User: The target is a DUF4377 domain-containing protein from Bacteroidota, possibly a single domain of it: MKSINKRFYFAFVCALLFVVTSCESEDTDILFSDLEVFVSGTLSGNPRSDLKVAIYETEEDAINEVNALTFPQFTDSAGYAFFQDLEPGFRYWVRVDTTLIHNINETEQLDEGFNEISMTIL

The starting binder is an antibody Fv: VH: QVHLEESGGGLVKPGGSLRLSCVASGFTFSRYRMSWIRQAPGKGLEWLSYIQGDGRSSSNADSMKGRFTISRDNARSSLYLQVHSLRVEDTAVYYCARYRRISRRGGPALDHWGQGTLVTVSS VL: QSALTQPPSASGTPGQRVTISCSGSSSNIGGYAVHWYQQLPGTAPKLLIYSNNKRPSGVPDRFSGSRSGTSASLAISGLRSEDEADYYCAANDNTRPAYVFGTGTKVTVL

Backbone model:
């Protein structure tokens, strides 16, 4: 649904430009998944700020803190961290760290465009 | 054709300020993470900062904290680096660069670079 | 925010194989893929190898990369005069800052 207008428009525009000039359209409009991570305190229920959040392909990588897929992000004052450039159609492992502890959860299979996950940490 | 064009460099006295600009074309700018990198004459590459495609998150190298601020204007396809309190050791060529979007199995790579803009800090 | 360590120089004659090491730590190469950049004299860097061992379109297959533990290597086989350049490794770092370059290696073709 989110990509349907782009695909339809892309094909039409590319055909027109090829007839007159070379087609300038590129794969840079390939849709990716964005992921919003919300972190709250397990006991308080309040948003947790300035916590490191990272994305991994496998649980083992998240546990071992290796092969992170993106730049680590830090939750903002409202408890959110944001990730772009995730490949749609896959599940990902999200790790949140404090100084002493961590929590790791798996996402749903991500759709193109906006996705979200809520996590807690002690 | 992906293109990045830096501007705003020049000669400035110590303690001065500049705003560096990078105009992007040939791709959907708002979907790409961007960085600034500099290179002092005869020296290696030094990473300075990055910013996410939507501008919601950014980070700077610790050594630049408080003096350099990265920002972007997605409506103008432009990346900025505001530099303050310039010192002689900030003399360098400043590059903007774009990260690849495909990131499974590893961190991002800088797949396109501008040609750089020279900042010279001299009394 | 230490740079990744590279030898300052490497050299070879045309047709030889040259390797460039890149040494890091568990916070960078140990946890993140390594990328390599080539900088020809007087030009901007360009991406040479990404995700340890993948070549962008237009990079010849005589360039190859590998990563093991906290170290990485770039190999140039069949060395040619146009390979005379500076080479930098790079990786994410899981601290702040988030990205580090290597110290750079000047390759000279004899």
């Amino acid at each position: 649904m989110k990509s349907i207008n782009k695909r339809f428009y892309f094909a039409f525009v590319c055909a027109l430009l090829f007839v007159v000039t070379s087609c300038e359209s590129e794969d840079t409009d390939i849709l990716f998944s964005d992921l919003e991570v919300f972190v709250s305190g397990t006991l308080s229920g309040n948003p947790r700020s300035d916590l490191k959040v990272a994305i991994y392909e496998t649980e083992e990588d998240a546990i071992n803190e290796v092969n992170a897929l993106t730049f680590p992000q830090f939750t903002d004052s409202a408890g959110y961290a944001f990730f772009q450039d995730l490949e749609p159609g896959f599940r990902y492992w999200v790790r949140v760290d404090t100084t002493l502890i961590h929590n790791i959860n798996e996402t749903e299979q991500l759709d193109e465009g906006f996705n979200e996950i809520s996590m807690t940490i002690l | 054709q992906v293109h990045l064009e830096e501007s705003g460099g020049g000669l400035v006295k110590p303690g001065g300020s500049l705003r560096l600009s990078c105009v992007a074309s040939g791709f959907t700018f708002s979907r790409y993470r961007m960085s600034w990198i500099r290179q002092a004459p005869g020296k290696g590459l030094e990473w300075l900062s990055y910013i996410q495609g939507d501008g919601r998150s950014s980070s700077n190298a610790d050594s630049m904290k408080g003096r350099f601020t990265i920002s972007r204007d997605n409506a103008r396809s432009s990346l900025y680096l505001q530099v303050h309190s310039l010192r002689v050791e900030d003399t360098a060529v400043y590059y903007c660069a774009r990260y690849r979007r495909i990131s499974r199995r590893g961190g991002p790579a800088l797949d396109h670079w501008g040609q750089g803009t020279l900042v010279t800090v001299s009394s | 925010q230490s740079a990744l360590t590279q030898p300052p120089s490497a050299s070879g004659t045309p047709g030889q194989r040259v390797t460039i090491s890149c040494s890091g730590s568990s916070s960078n190469i140990g946890g993140y893929a390594v990328h390599w950049y080539q900088q020809l004299p007087g030009t901007a860097p360009k991406l040479l190898i990404y995700s340890n061992n993948k070549r962008p379109s237009g990079v010849p297959d005589r360039f190859s990369g590998s990563r093991s533990g906290t170290s990485a290597s770039l190999a140039i086989s069949g060395l040619r005069s146009e390979d005379e350049a500076d080479y930098y490794c790079a990786a994410n770092d899981n601290t702040r800052p988030a990205y580090v370059f290597g110290t750079g290696t000047k390759v000279t073709v004899l």

Where is the site?

Advisor: It spans target strands and loops, mixing aromatic residues such as Phe71 and Phe82 with acidic ones such as Glu57 and Asp85. All structures and outcomes here come from computation, not measurement. H: and L: mark the binder's heavy and light chains, target residues have no prefix, and numbering is sequential along each chain.

User: What does H:Arg56Tyr do in CDR-H2?

Advisor: It is predicted to be strongly deleterious. H:Arg56 lies against Phe82, whereas the variant cannot be placed reliably. Tyrosine may forfeit a cation–π attraction to that ring.

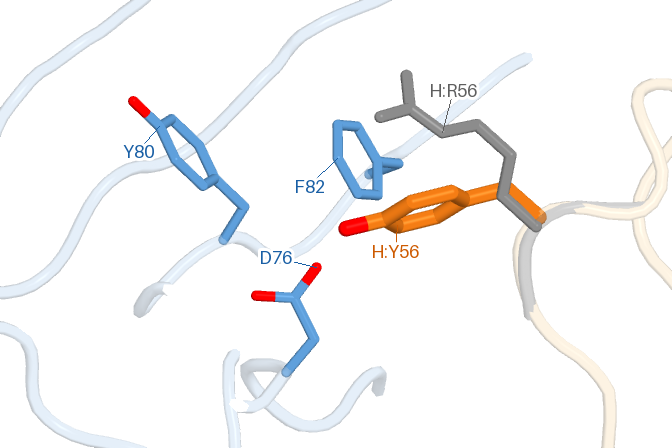
H:Arg56Tyr overlaid on the earlier pose near Tyr80 and Phe82, with the old side chain gray, the new orange and target residues blue. Only one of the repeated predictions is pictured each time, with dashes for its possible hydrogen bonds; the text counts only contacts that most of the models share.

User: And L:Gly31Tyr in CDR-L1?

Advisor: It is expected to hurt. The glycine makes backbone-to-backbone hydrogen bonds with Asn67 and Ala68. With tyrosine the binding mode becomes uncertain, perhaps because the ring prevents so close an approach.

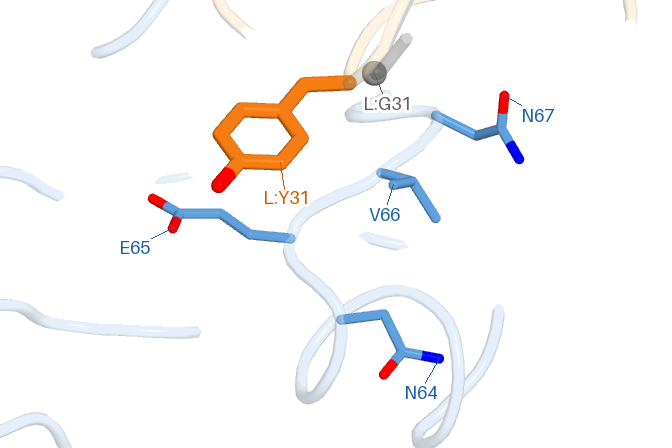
L:Gly31Tyr beside target residues Asn64 to Asn67.

User: What about H:Ser103Leu in CDR-H3?

Advisor: This step is predicted to be neutral and is not kept. A hydrogen bond to the Asp85 backbone gives way to packing against Leu69 and Thr70. Elsewhere, H:Gln52 gains contact with Gln84 and L:Gly31 loses its bond to Ala68, so gains and losses may cancel.

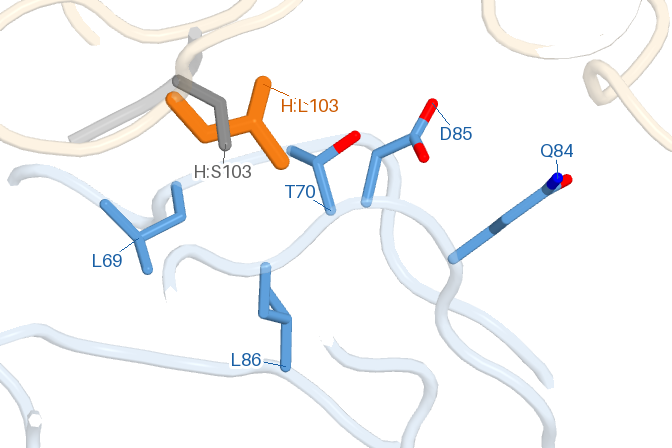
H:Ser103Leu with Leu69, Thr70 and Asp85.

User: Does H:Arg105Lys, in the same loop, matter?

Advisor: It scores level with the running best, still the starting design. Both positive side chains only graze Glu57. H:Arg33 gains a hydrogen bond to Thr70, while the salt bridges from H:Arg104 to Glu87 and L:Arg96 to Asp50 disappear at no apparent net cost.

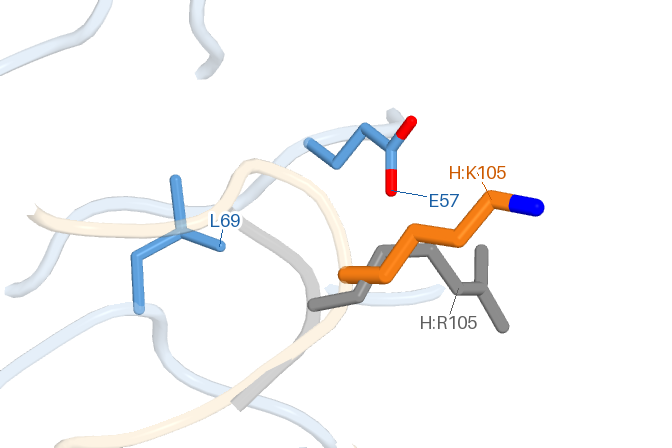
H:Arg105Lys near Glu57 and Leu69.

User: How does L:Tyr32Ser fare in CDR-L1?

Advisor: It is expected to make little difference and is set aside. Tyrosine rests on Ala68, whereas serine just brushes Asn67. New contacts, including H:Ile102 against Leu86, may compensate for the missing ring.

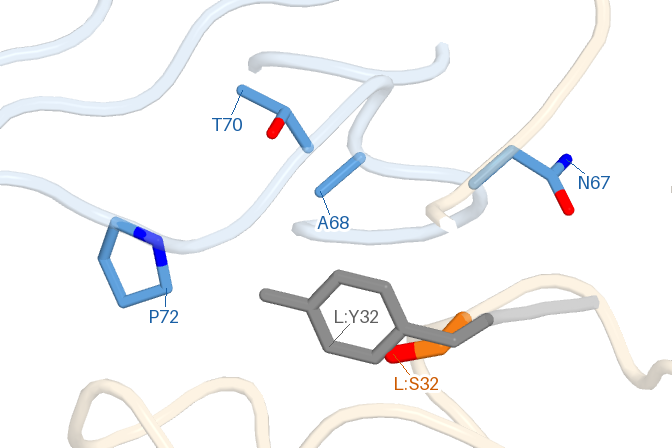
L:Tyr32Ser with Asn67, Ala68 and Thr70.

User: Suppose L:Gly31Arg and L:Tyr32Phe come together?

Advisor: The pair gives a far poorer predicted binder. No dependable pose replaces the one contacting Asn67 and Ala68. Crowding by arginine is plausible, but its effect cannot be separated from losing the tyrosine hydroxyl.

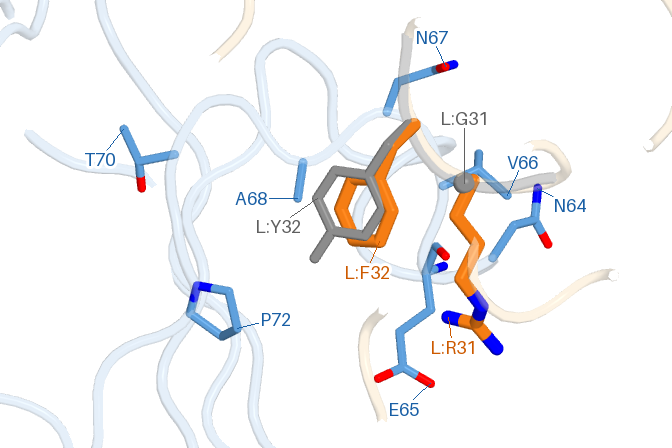
L:Gly31Arg and L:Tyr32Phe overlaid on the earlier pose near Asn67 and Ala68.

User: And L:Gly31Phe alone?

Advisor: It scores below the running best. As with tyrosine, the placement is uncertain, which suggests that ring bulk, with or without a hydroxyl, disturbs the backbone pairing glycine allows.

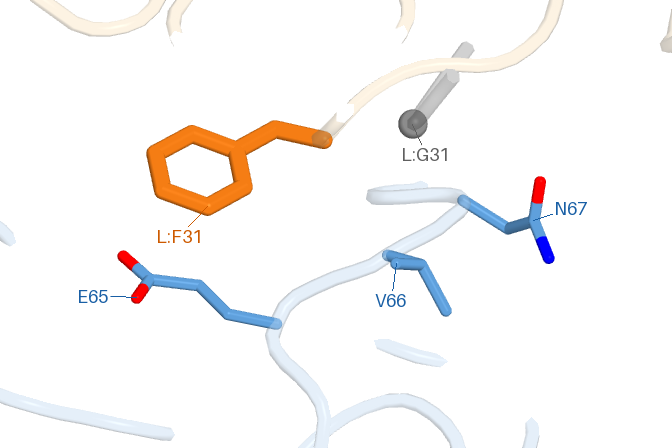
L:Gly31Phe beside Glu65, Val66 and Asn67.

User: What happens with H:Ser57Ala in CDR-H2?

Advisor: The edit is predicted to be neutral, so serine stays. Removing the hydroxyl removes a hydrogen bond to Gln73, which alanine hardly reaches. That bond may be worth little, or new packing of H:Ile102 against Asp85 may offset it.

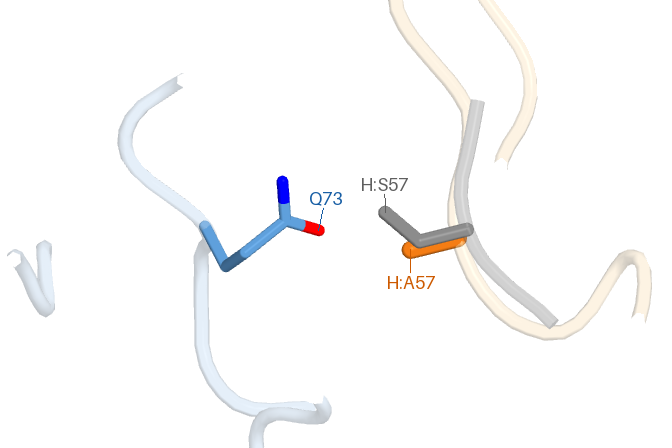
H:Ser57Ala next to Gln73.

User: What about L:Gly31Ser?

Advisor: It is predicted to be beneficial and becomes the running best. Serine keeps the backbone bond to Asn67, loses the one to Ala68 and hydrogen-bonds to the Glu65 backbone. A small polar side chain seems to fit where larger ones do not. Elsewhere, H:Ile102 settles against Asp85 and Leu86, and L:Pro97 replaces L:Arg96 against Phe74.

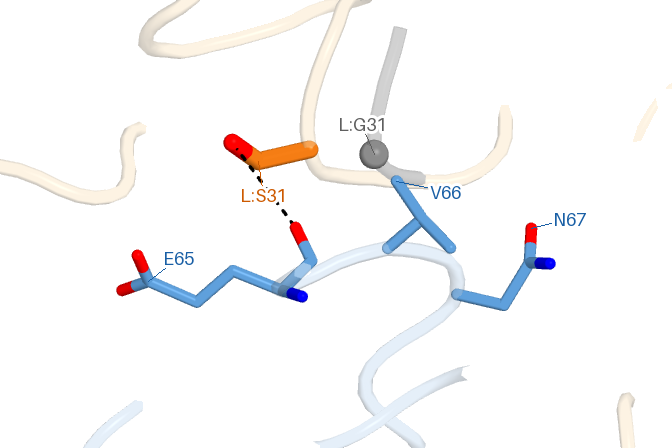
L:Gly31Ser beside Glu65, Val66 and Asn67.

User: From there, what do H:Thr28Gln in CDR-H1 and H:Gly53Leu in CDR-H2 do?

Advisor: Together they are predicted to destabilize the complex. Threonine skims Asp27, while glutamine finds no lasting partner. Leucine leans on Gln84, but the backbone bonds from H:Gly53 and H:Asp54 to that residue vanish. Burying a polar amide without those partners could be costly, though neither edit is tested alone.

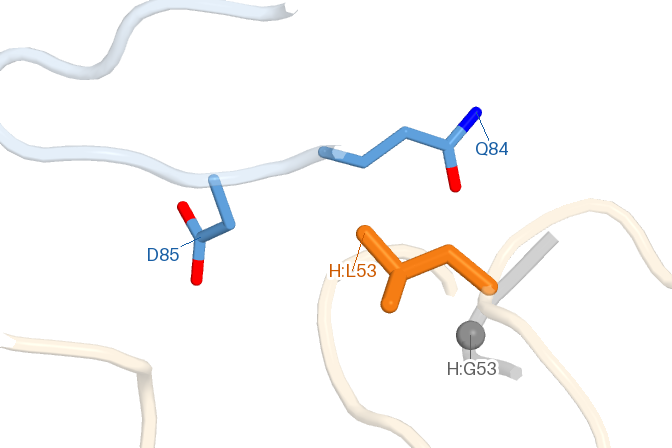
H:Gly53Leu with Gln84 and Asp85.

User: And H:Tyr50Pro in CDR-H2?

Advisor: It scores far below the running best. Tyrosine both presses against Phe71 and hydrogen-bonds to Gln73, and the variant has no trustworthy pose. Proline lacks the aromatic ring and hydroxyl, and may also distort the backbone.

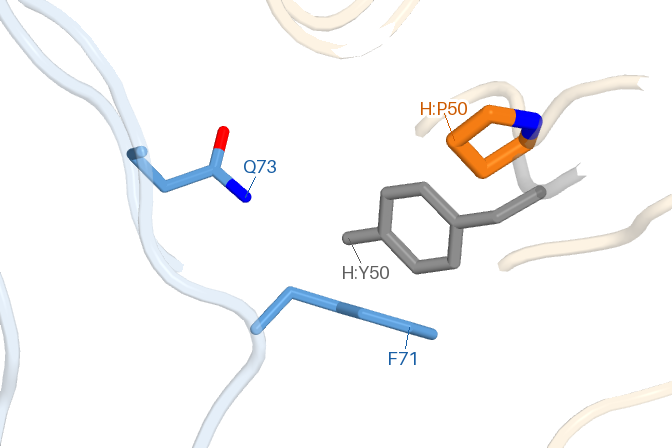
H:Tyr50Pro with Phe71 and Gln73.

User: How about L:Arg96Gly in CDR-L3?

Advisor: It is expected to hurt badly. The variant's placement is unresolved, yet in the running best this arginine only brushes Pro72, so contacts do not explain the result. Glycine might loosen the loop.

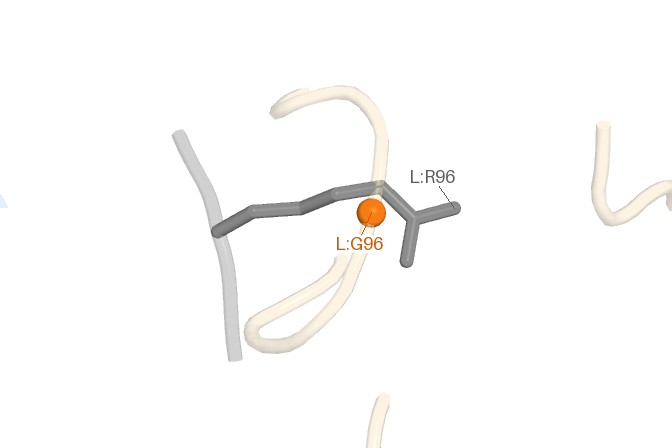
L:Arg96Gly overlaid on the earlier pose, with no target residue close enough to draw.

User: What does H:Pro108Phe do in CDR-H3?

Advisor: It makes a poorer predicted binder. Proline sits against Phe71; phenylalanine also reaches Ala68, Leu69 and Thr70. However, H:Gln52 loses its bond to Gln73, and H:Ile102 leaves Thr70. The extra contact may come at the expense of loop shape.

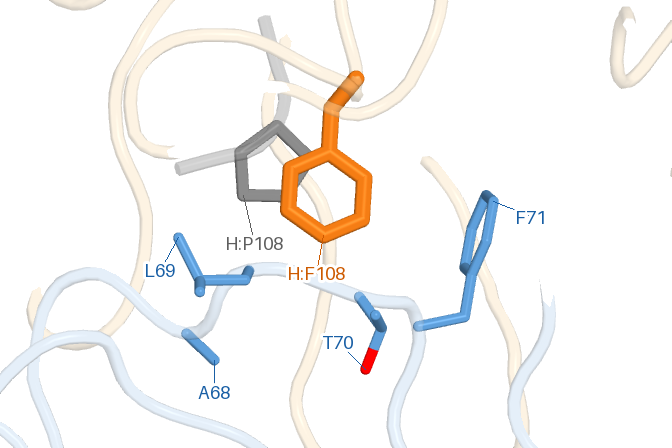
H:Pro108Phe with target residues Ala68 to Phe71.

User: And H:Arg31His in CDR-H1 with H:Arg105Gly in CDR-H3?

Advisor: This step is expected to help, and both edits join the running best. Histidine gives up arginine's salt bridge to Asp34 and lightly touches Ile30 and Asp85. Glycine replaces a glancing contact with Glu57 by a backbone hydrogen bond. H:Ile102 shifts onto Phe32 and Glu87, and the H:Ser103 backbone bonds to Glu87. Added flexibility may let CDR-H3 reseat, but neither edit can take sole credit.

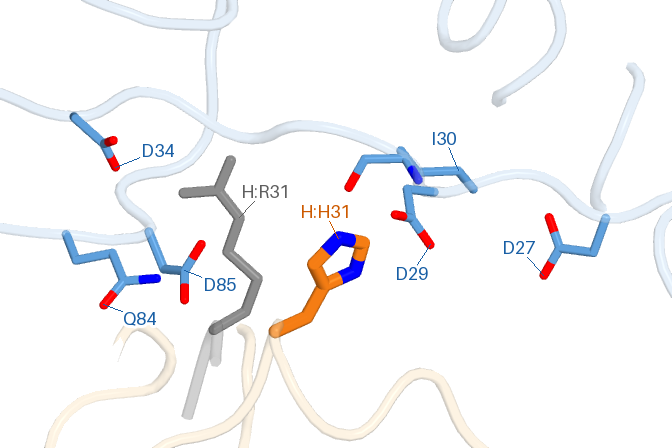
H:Arg31His with Ile30, Asp34 and Asp85.

User: What does H:Ser103Leu do in this background?

Advisor: Here it is predicted to stabilize the complex, and it is kept. Leucine again meets Leu69 and Thr70, now in place of the backbone bond to Glu87. H:His31 and H:Arg33 gain hydrogen bonds to the backbones of Thr28 and Gln84, respectively. Since the same edit is neutral in the starting design, its value appears to depend on the intervening edits, perhaps through loop position.

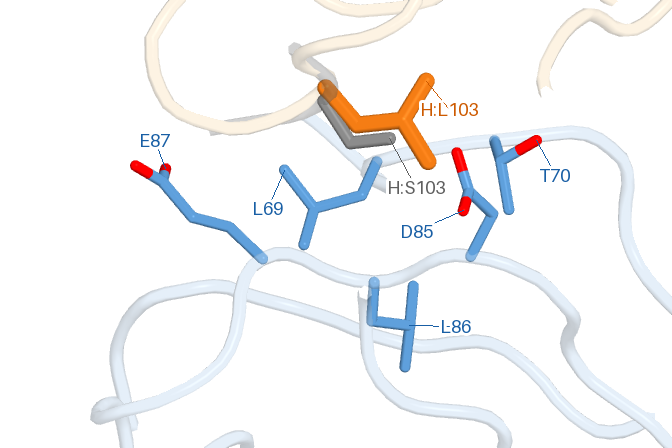
H:Ser103Leu with Leu69, Thr70 and Glu87.

User: Which design is best overall?

Advisor: The one carrying L:Gly31Ser, H:Arg31His, H:Arg105Gly and H:Ser103Leu, a far better predicted binder than the start, with a confidently modelled interface: VH: QVHLEESGGGLVKPGGSLRLSCVASGFTFSHYRMSWIRQAPGKGLEWLSYIQGDGRSSSNADSMKGRFTISRDNARSSLYLQVHSLRVEDTAVYYCARYRRILRGGGPALDHWGQGTLVTVSS VL: QSALTQPPSASGTPGQRVTISCSGSSSNIGSYAVHWYQQLPGTAPKLLIYSNNKRPSGVPDRFSGSRSGTSASLAISGLRSEDEADYYCAANDNTRPAYVFGTGTKVTVL

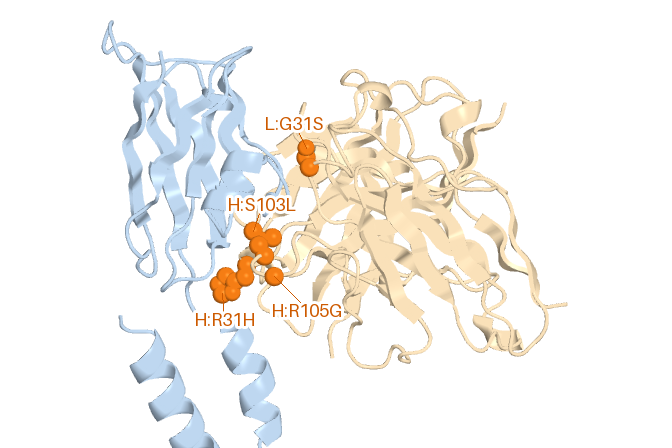
The final complex, with the target pale blue, the binder pale orange and the changed side chains as orange spheres.

User: So what does this target want from a binder?

Advisor: The predictions favor rings around Phe71, supplied by H:Tyr50, H:Tyr99, H:Pro108, L:Pro97 and L:Tyr99. They favor arginines at aromatic and acidic patches: H:Arg56 on Phe82, H:Arg101 by Phe32 and Asp85, and H:Arg104 by Phe90 and Glu57. Of these, only H:Tyr50, H:Arg56 and H:Pro108 are tested by edits; the rest are inferred from contacts.

They also favor a small polar residue, L:Ser31, beside the Glu65 to Ala68 backbone, and hydrophobic H:Leu103 against Leu69 and Thr70 once L:Ser31, H:His31 and H:Gly105 are present. They argue against bulk in place of L:Ser31, H:Pro108 or possibly H:Gly53, and against H:Tyr50Pro, H:Arg56Tyr and L:Arg96Gly.